The target was a YlxR domain-containing protein from Chloroflexota. Its binding site brought together helices, strands and loops, with acidic and basic side chains lying beside a small hydrophobic patch. The binder was a nanobody. Every structure described here was predicted, and every statement about binding was inferred from those models without measurement.

Target sequence: MKARRSSKQDKIKHVARRTCIACRKIQDKQAMIRIVNTPDGRIEADPGGKKSGRGAYLCKDVGCWEEGLKGNRLEHSLKTGINRESKNNLFNWIKEYLGEI

Starting nanobody: EVQLLESGGGLVQAGDSLRLSCAASGRTFSSNMMGWFRQAPGKEREFVAAIGSGGDLIYYADSVKGRFTISRDNAKNTVYLQMNSLKPEDTAIYYCAAKEPGRYGPVSRPEAYDYWGQGTQVTVSS

This is the structural model for those sequences.
Amino acid sequence: MKARRSSKQDKIKHVARRTCIACRKIQDKQAMIRIVNTPDGRIEADPGGKKSGRGAYLCKDVGCWEEGLKGNRLEHSLKTGINRESKNNLFNWIKEYLGEI
Amino acid sequence: EVQLLESGGGLVQAGDSLRLSCAASGRTFSSNMMGWFRQAPGKEREFVAAIGSGGDLIYYADSVKGRFTISRDNAKNTVYLQMNSLKPEDTAIYYCAAKEPGRYGPVSRPEAYDYWGQGTQVTVSS
């Protein structure tokens, strides 16, 4: 009776959604920046989403990065300690990414 | 929804100081980034200053650095703009603006802001 693909009915794009660790908004992951704890212990921005390691997400908004880099939210999400230099580098990264500097 | 009301504008002479206030009502003031913009007749609205929700993240337009200071008091739901050494070129309507967390965009762009006040006139005579 039926053995056809339903490709004509794929109207909804399947876009992964993520929660910002700062503002708690749930958005498409393309609207966010992934921050990764790499297997060798580096903490860095991963705008391509391709780096190996545990990740967390922040909106493309300097306010979310200001809030998300305070305290231990990012450390909890990434299951690692994060020193002040790494937090400063991350914050400068988003400012440059958005054209703030 | 946030409502913003600017005050403290007026007519002053070059070299004078003014302090603008922006009172916010509604929810979530303390989570918003706040900004000041200005618009002179026949010109586009231009960025003046912005301050992050925690008060640590501060931006100024080059034309006001060293003369203007933005601050906020989250307990009073108020943002301030202290304007010193005023010049005739500072003459404009000054607008307070609020940016919800997570909204895309540089803080210097009006399009990044969700809510706007009605403005307060500042006139600096020579």
């Amino acid at each position: 009776m039926k053995a056809r693909r339903s490709s004509k009915q794929d109207k909804i794009k399947h876009v992964a959604r993520r929660t910002c660790i700062a503002c708690r908004k749930i958005q498409d992951k393309q609207a966010m920046i992934r921050i990764v704890n790499t297997p060798d212990g580096r903490i860095e921005a991963d705008p391509g989403g391709k780096k190996s390691g545990r990740g967390a997400y922040l909106c493309k908004d300097v306010g979310c990065w200001e809030e998300g880099l305070k305290g231990n939210r990012l450390e909890h999400s990434l299951k690692t300690g994060i020193n002040r230099e790494s937090k400063n580098n991350l914050f400068n990264w988003i400012k440059e990414y958005l054209g703030e500097i | 929804e946030v409502q913003l009301l600017e005050s403290g504008g007026g007519l002053v002479q070059a070299g004078d100081s003014l302090r603008l206030s922006c009172a916010a009502s509604g929810r979530t003031f303390s989570s918003n980034m706040m900004g000041w913009f200005r618009q002179a007749p026949g010109k586009e609205r231009e960025f003046v200053a912005a301050i992050g929700s925690g008060g640590d993240l501060i931006y100024y337009a080059d034309s006001v650095k060293g003369r203007f200071t933005i601050s906020r008091d989250n307990a009073k739901n108020t943002v301030y703009l202290q304007m010193n050494s005023l010049k005739p070129e500072d003459t404009a309507i000054y607008y307070c603006a609020a940016k919800e967390p997570g909204r895309y965009g540089p803080v210097s762009r009006p399009e990044a802001y969700d809510y706007w006040g009605q403005g307060t006139q500042v006139t600096v005579s020579s």

Residues were numbered sequentially along each chain, without an antibody numbering scheme. In the starting model, CDR2 rested Leu57 on target Val62, Glu66 and Phe91, while Met33 of CDR1 also met Val62. From CDR3, Lys99 formed a salt bridge with target Asp61, and backbone hydrogen bonds linked the loop to target Lys25, Asp61 and Glu100. The binder had a Glu100 of its own.

## Variant 1: G52K

The CDR2 replacement G52K was predicted to weaken binding greatly, and the starting design remained the current lead. Gly52 had only grazed target Glu66, and with lysine the nanobody could not be placed reliably. Although the charges were complementary, there may have been too little room for a long side chain.

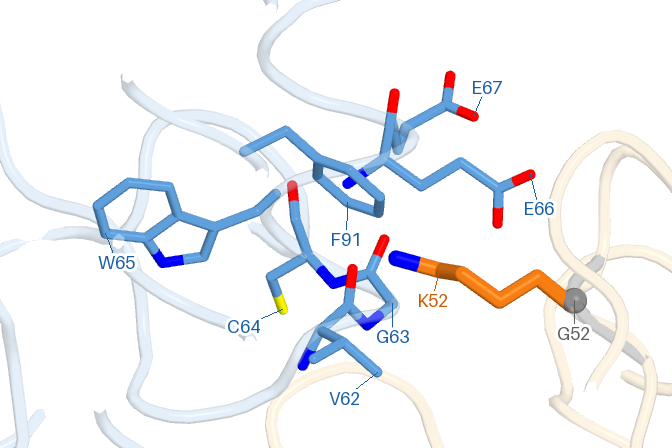
G52K overlaid on the earlier pose, with the old side chain in gray, the new one in orange and target residues, including Val62, Glu66 and Phe91, in blue. In every panel, a dashed line is a polar contact in that particular model; the discussion ignores those that don't recur across predictions.

## Variant 2: Y104P

With Y104P in CDR3, the modelled interaction got stronger, and this variant became the current lead. Tyrosine had lain against target Lys60 and Leu98, whereas proline kept only the Lys60 contact. Added packing therefore did not explain the gain. Proline restricts the backbone and may have favored a loop shape suited to the site.

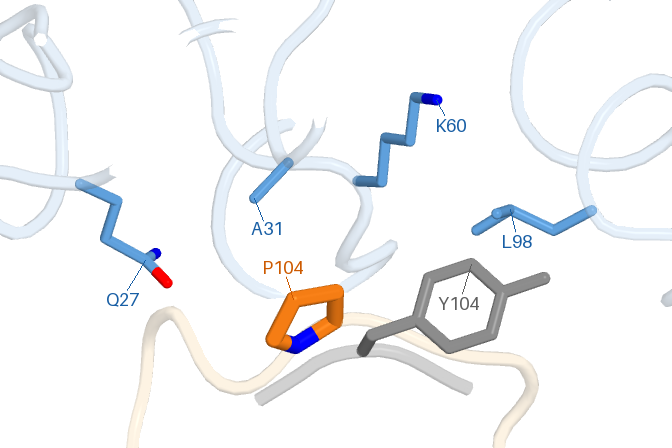
Y104P beside target Gln27, Ala31, Lys60 and Leu98.

## Variant 3: P101Y

P101Y, also in CDR3, gave a poorer predicted binder and was set aside. Pro101 had lightly brushed target Cys23, Lys25, Asp61 and Cys64. Tyrosine made a backbone hydrogen bond with target Lys25 and packed against Gly63, while binder Asp56 no longer sat near the like charge of target Glu66. These apparently favorable changes did not account for the result.

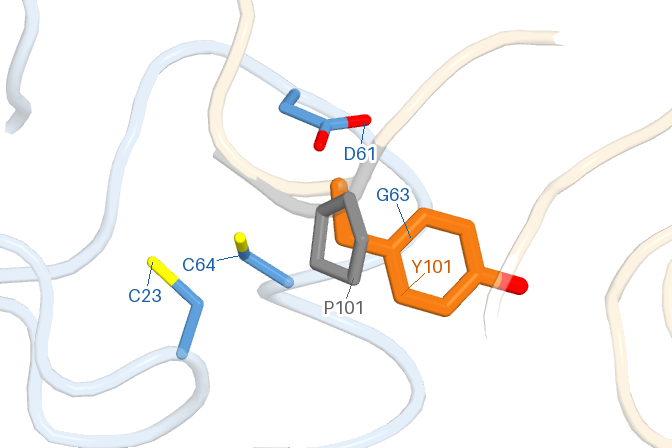
P101Y with target Cys23, Asp61, Gly63 and Cys64.

## Variant 4: G102E and P104K

Together, the CDR3 replacements G102E and P104K were predicted to be strongly deleterious. In the current lead, Gly102 made backbone hydrogen bonds with target Gln27 and Asp61, and Pro104 leaned on target Lys60. The variant had no dependable binding orientation. Crowding, repulsion from target Asp61 or a changed loop shape could each have contributed, and the two replacements were not tested separately.

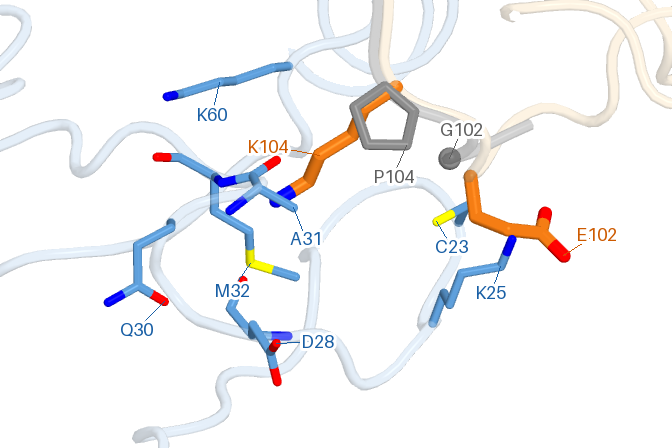
G102E and P104K overlaid on the earlier pose, near target Lys25, Asp28, Ala31 and Lys60.

## Variant 5: Y59I

The variant carrying Y59I in CDR2 was predicted to bind more tightly and became the current lead, retaining Y104P. Tyr59 had contacted target Val62 and Glu100 and hydrogen-bonded to the latter. Isoleucine kept only the packing against that glutamate. Elsewhere, binder Met33 gained contact with target Val62 and Gly63, and binder Pro106 drew back from target Glu100. The smaller side chain may have let the neighboring surfaces settle together, outweighing the lost hydrogen bond.

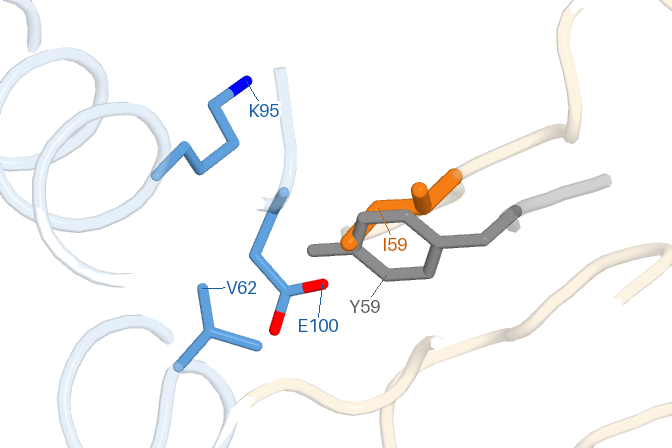
Y59I with target Val62, Lys95 and Glu100.

## Variant 6: R103K

R103K in CDR3 was predicted to be neutral and was not retained. Arginine and lysine both made only glancing contact with target Lys25, Lys60 and Asp61, although binder Met33 lost its packing against target Gly63. Exchanging one long cation for another apparently mattered little at this loosely engaged position.

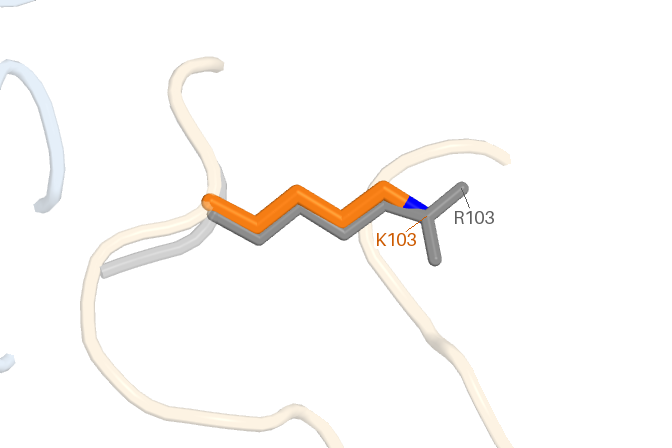
R103K, with no target residue near enough to be drawn.

## Variant 7: P101W and S108K

Combining P101W with S108K in CDR3 produced a much poorer predicted binder. Pro101 had skimmed the target surface around Cys23 and Cys64, and Ser108 had just reached target Glu100. No reliable complex emerged for the variant. The indole may have been too bulky, but its effect could not be separated from that of the lysine.

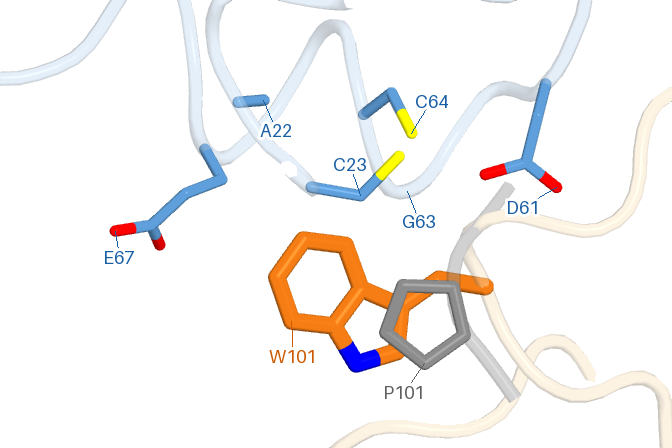
P101W among target Ala22, Cys23, Asp61, Gly63, Cys64 and Glu67.

## Variant 8: P106L

The modelled interaction became far weaker with P106L in CDR3. Proline had made marginal contact with target Leu98 and Glu100, and leucine packed against both as well as Gly99. Binder Pro101 also gained contact with target Cys23, but binder Met33 came away from target Gly63, and binder Pro104 from target Lys60. The extra local packing may have come at the cost of a loop conformation that proline supported.

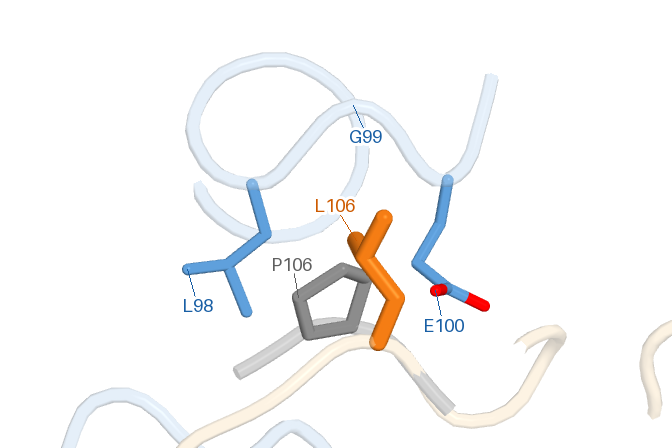
P106L beside target Leu98, Gly99 and Glu100.

## Variant 9: D56T

D56T in CDR2 left predicted binding essentially unchanged, and the current lead stood. Asp56 had made a backbone hydrogen bond with target Glu66 while holding a negative charge close to it. Threonine removed that charge and still hydrogen-bonded to Glu66. The repulsion was perhaps mild, as it can be between groups screened by water.

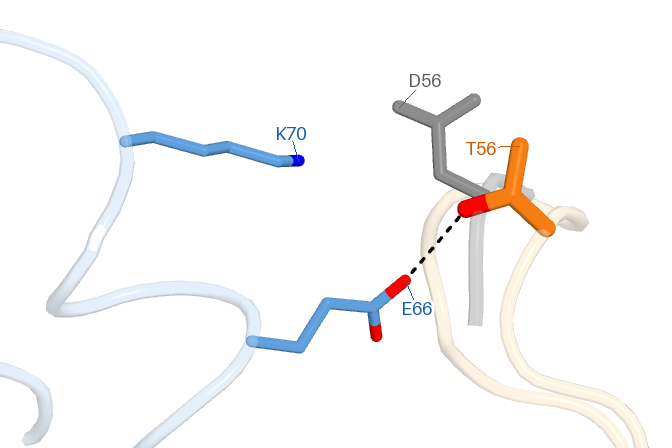
D56T with target Glu66 and Lys70.

## Variant 10: L57P and S108E

A variant with L57P in CDR2 and S108E in CDR3 was predicted to bind far more weakly. Leu57 had covered target Val62, Glu66 and Phe91 and made a backbone hydrogen bond with Glu66, while Ser108 lay at the edge of target Glu100. The variant could not be positioned with confidence. Proline may have disrupted the hydrophobic contact, and glutamate may have repelled target Glu100, but neither effect was isolated.

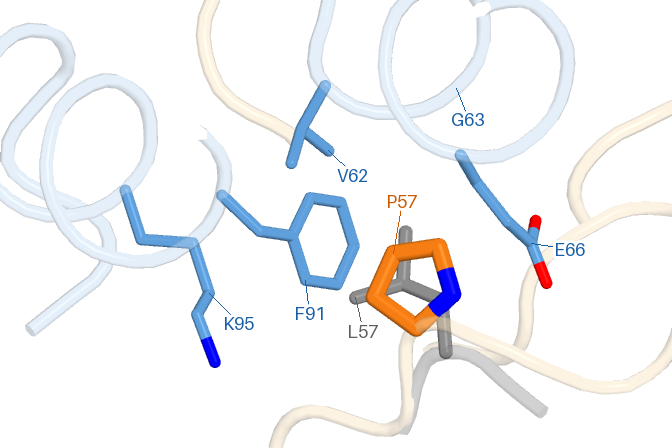
L57P overlaid on the earlier pose, near target Val62, Glu66 and Phe91.

## Variant 11: R103F and S108T

The CDR3 pair R103F and S108T was predicted to weaken binding. Both positions stayed loosely engaged, 103 near target Lys25, Lys60 and Asp61, and 108 near target Glu100. Binder Pro101 gained contact with target Cys23, whereas binder Met33 lost its hold on target Val62 and Gly63. This suggested an indirect change in how the nanobody sat, attributable to neither replacement alone.

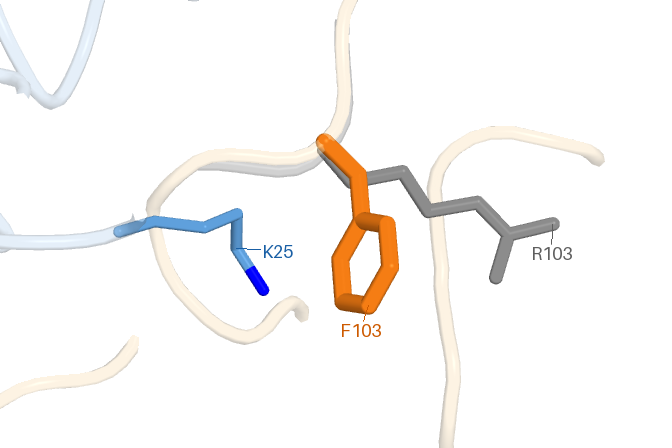
R103F beside target Lys25.

## Variant 12: S31T

S31T in CDR1 made no appreciable difference to the modelled interaction and was not carried forward. Neither serine nor threonine touched the target consistently, so the added methyl group presumably had nothing there to engage or obstruct.

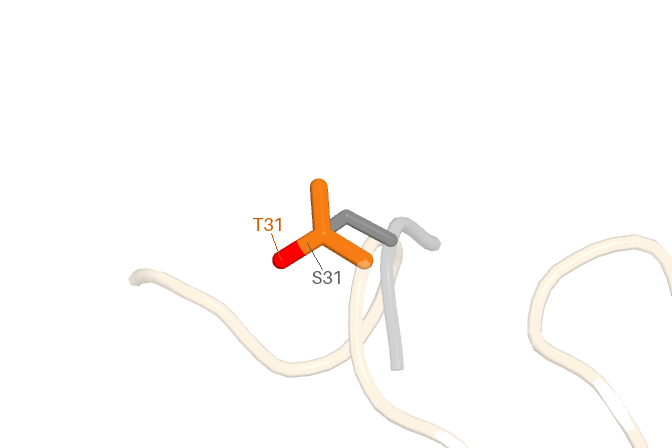
S31T, with no target residue within drawing range.

## Variant 13: N32L and P101Y

N32L in CDR1 and P101Y in CDR3 together gave a better predicted binder, and both joined Y59I and Y104P in the current lead. Position 32 had no persistent target contact before or after. In place of proline's light contacts, Tyr101 packed against target Gly63 and Cys64 and made a backbone hydrogen bond with Lys25.

Salt bridges appeared between binder Asp56 and target Lys70 and between binder Glu100 and target Lys25, and binder Ser108 gained a backbone hydrogen bond with target Glu100. In exchange, binder Met33 left target Val62 and Gly63, and binder Leu57 lost its hydrogen bond with target Glu66.

P101Y alone had been predicted to be deleterious, so its effect may have depended on its surroundings. Leu32 could have helped to seat the loops, but Y59I had also arrived in the meantime, and N32L was never tried alone.

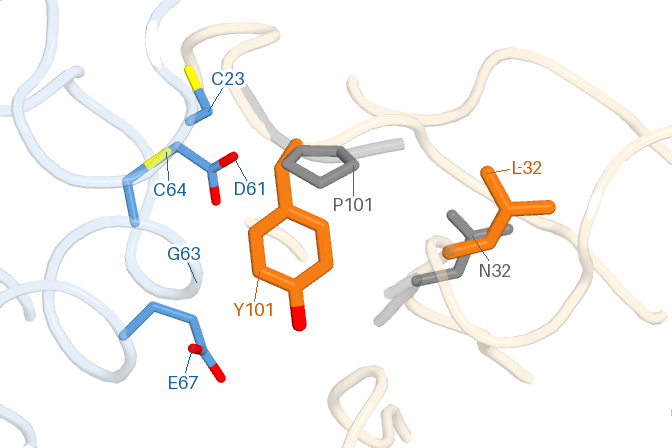
P101Y and N32L with target Cys23, Asp61, Gly63, Cys64 and Glu67.

## Variant 14: K99R and E100Y

With K99R and E100Y in CDR3, the nanobody was predicted to bind more weakly than the current lead. Arginine preserved the salt bridge from position 99 to target Asp61. Tyr100, however, found no steady contact to replace the bridge from binder Glu100 to target Lys25. Loss of that ion pair was a plausible cause, although a cost from arginine could not be excluded.

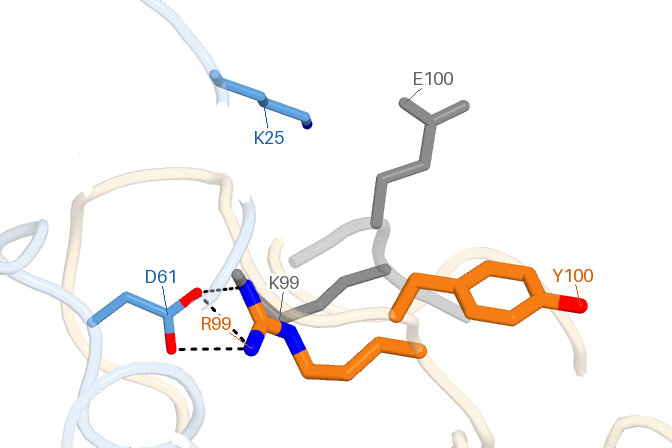
K99R and E100Y with target Lys25 and Asp61.

## Variant 15: G102D

G102D in CDR3 was predicted to be severely deleterious. Glycine had made backbone hydrogen bonds with target Gln27 and Asp61, whereas the aspartate variant had no well-defined placement. Such a close approach probably left little space for a side chain, especially an acidic one near target Asp61. The earlier variant containing G102E fitted the same reading.

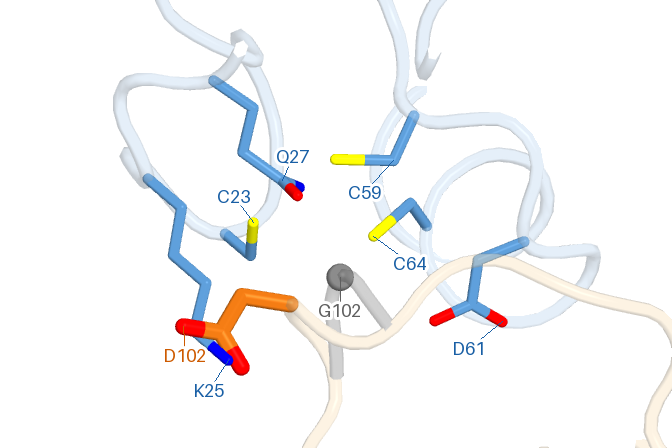
G102D overlaid on the earlier pose, among target Lys25, Gln27, Cys59 and Asp61.

## Variant 16: L57F

The CDR2 replacement L57F made the modelled interaction much weaker. Like leucine, phenylalanine lay against target Val62 and Phe91, but it exchanged contact with target Glu66 for Lys95. The patch may have suited a branched aliphatic group better than a flat ring, though this modest shift hardly explained so large a loss.

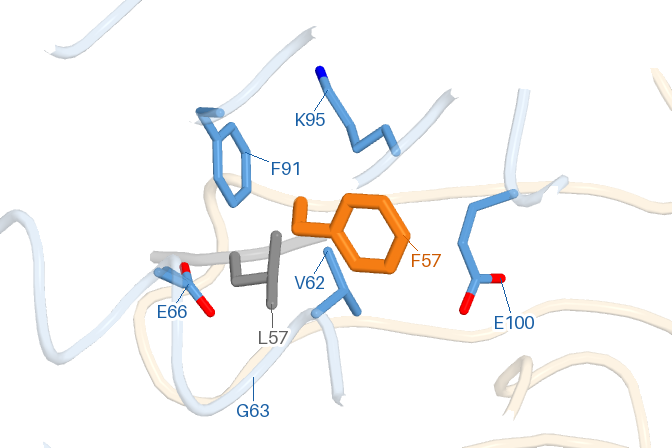
L57F with target Val62, Glu66, Phe91 and Lys95.

## Variant 17: I59V and R103W

Pairing I59V in CDR2 with R103W in CDR3 yielded a far poorer predicted binder. The shorter valine scarcely reached target Glu100, on which isoleucine had rested. Trp103 made a backbone hydrogen bond with target Asp61, which arginine had only grazed, and binder Leu57 regained its bond with target Glu66. However, binder Glu100 lost its bridge to target Lys25, and binder Tyr101 and Val107 lost packing against target Cys64 and Val62, respectively. Either replacement could have unsettled CDR3.

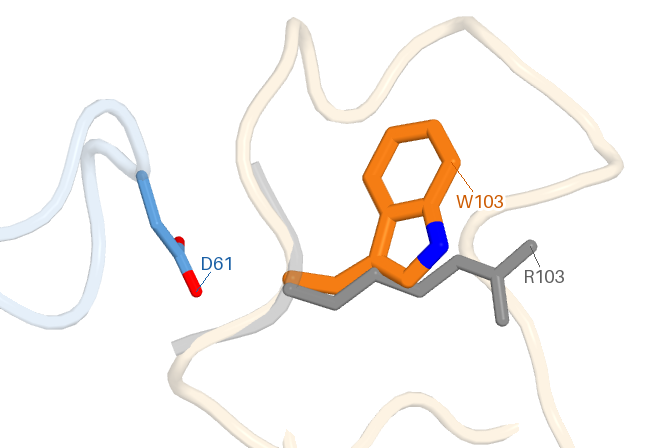
R103W beside target Asp61.

## Variant 18: G105N

G105N in CDR3 was predicted to weaken binding sharply. Both glycine and asparagine made a main-chain hydrogen bond with the backbone of target Lys60, so the contacts offered no explanation. The loop may have relied on glycine's small size or conformational freedom.

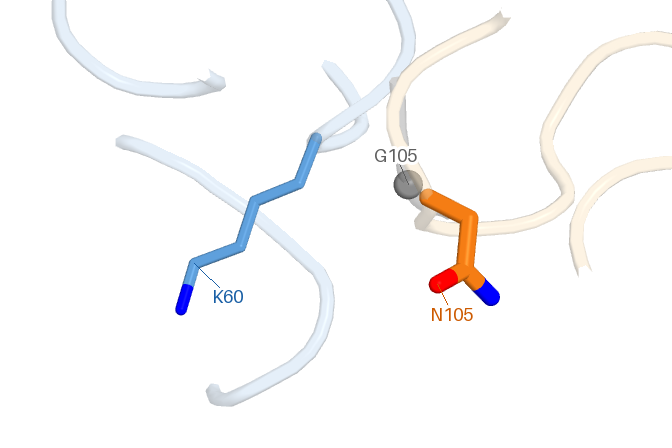
G105N beside target Lys60.

## Variant 19: P106M

The CDR3 variant P106M was predicted to bind much more weakly. Methionine kept proline's contact with target Glu100 and extended to Gly99. Binder Leu57 recovered its backbone hydrogen bond with target Glu66, but the salt bridge between binder Glu100 and target Lys25 disappeared. As with leucine at this position, wider contact seemed a poor substitute for the constraint of the proline ring.

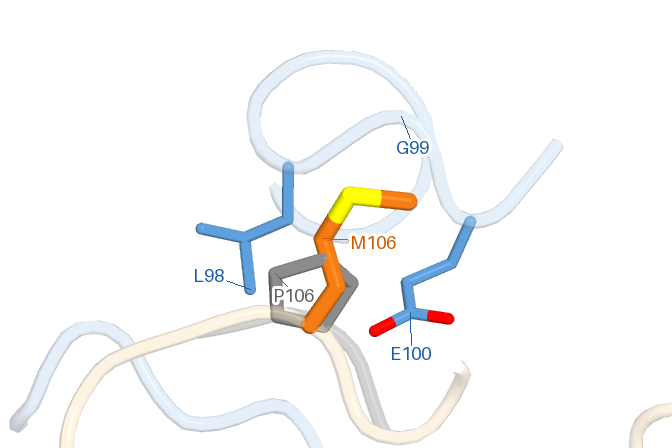
P106M with target Leu98, Gly99 and Glu100.

## The resulting design

The best design overall was variant 13, which carried N32L, Y59I, P101Y and Y104P. It was a far better predicted binder than the starting nanobody, and its interface was modelled with confidence.

Final nanobody: EVQLLESGGGLVQAGDSLRLSCAASGRTFSSLMMGWFRQAPGKEREFVAAIGSGGDLIIYADSVKGRFTISRDNAKNTVYLQMNSLKPEDTAIYYCAAKEYGRPGPVSRPEAYDYWGQGTQVTVSS

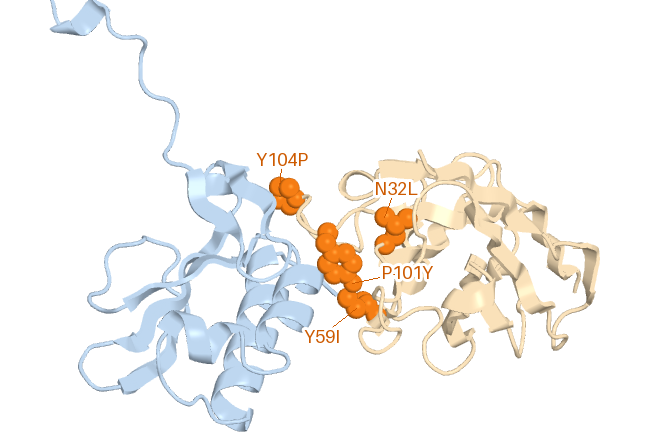
The whole final complex, with the target in pale blue, the binder in pale orange and the side chains that differ from the start as orange spheres.

## What the target favored in a binder

In CDR2, the predictions favored medium-sized aliphatic side chains: leucine at 57 against target Val62, Glu66 and Phe91, and isoleucine at 59 against target Glu100. They also favored a design with complementary charges, pairing binder Lys99 with target Asp61 and binder Glu100 with target Lys25. Binder Asp56 paired with target Lys70, although threonine had served equally well before that bridge formed. Tyrosine at 101, lying over target Gly63 and Cys64, was favored only in a design that also held Leu32 and Ile59.

The rest of CDR3 appeared to depend largely on backbone shape. The models favored glycine at 102 for hydrogen bonding with target Gln27 and Asp61, and at 105 for bonding with target Lys60. They favored proline at 104 and 106, resting in the final complex on target Ala31 and Glu100, respectively. Binder Val107 packed against target Val62 and Glu100 and, like binder Ser108, made a backbone hydrogen bond with that glutamate.

The predictions argued against lysine at binder position 52, an aromatic ring at 57, acidic residues at 102, asparagine at 105 and longer hydrophobic side chains at 106. Additional local contact often accompanied weaker predicted binding, which suggested that preserving the fit of the loops mattered more than enlarging any one side chain.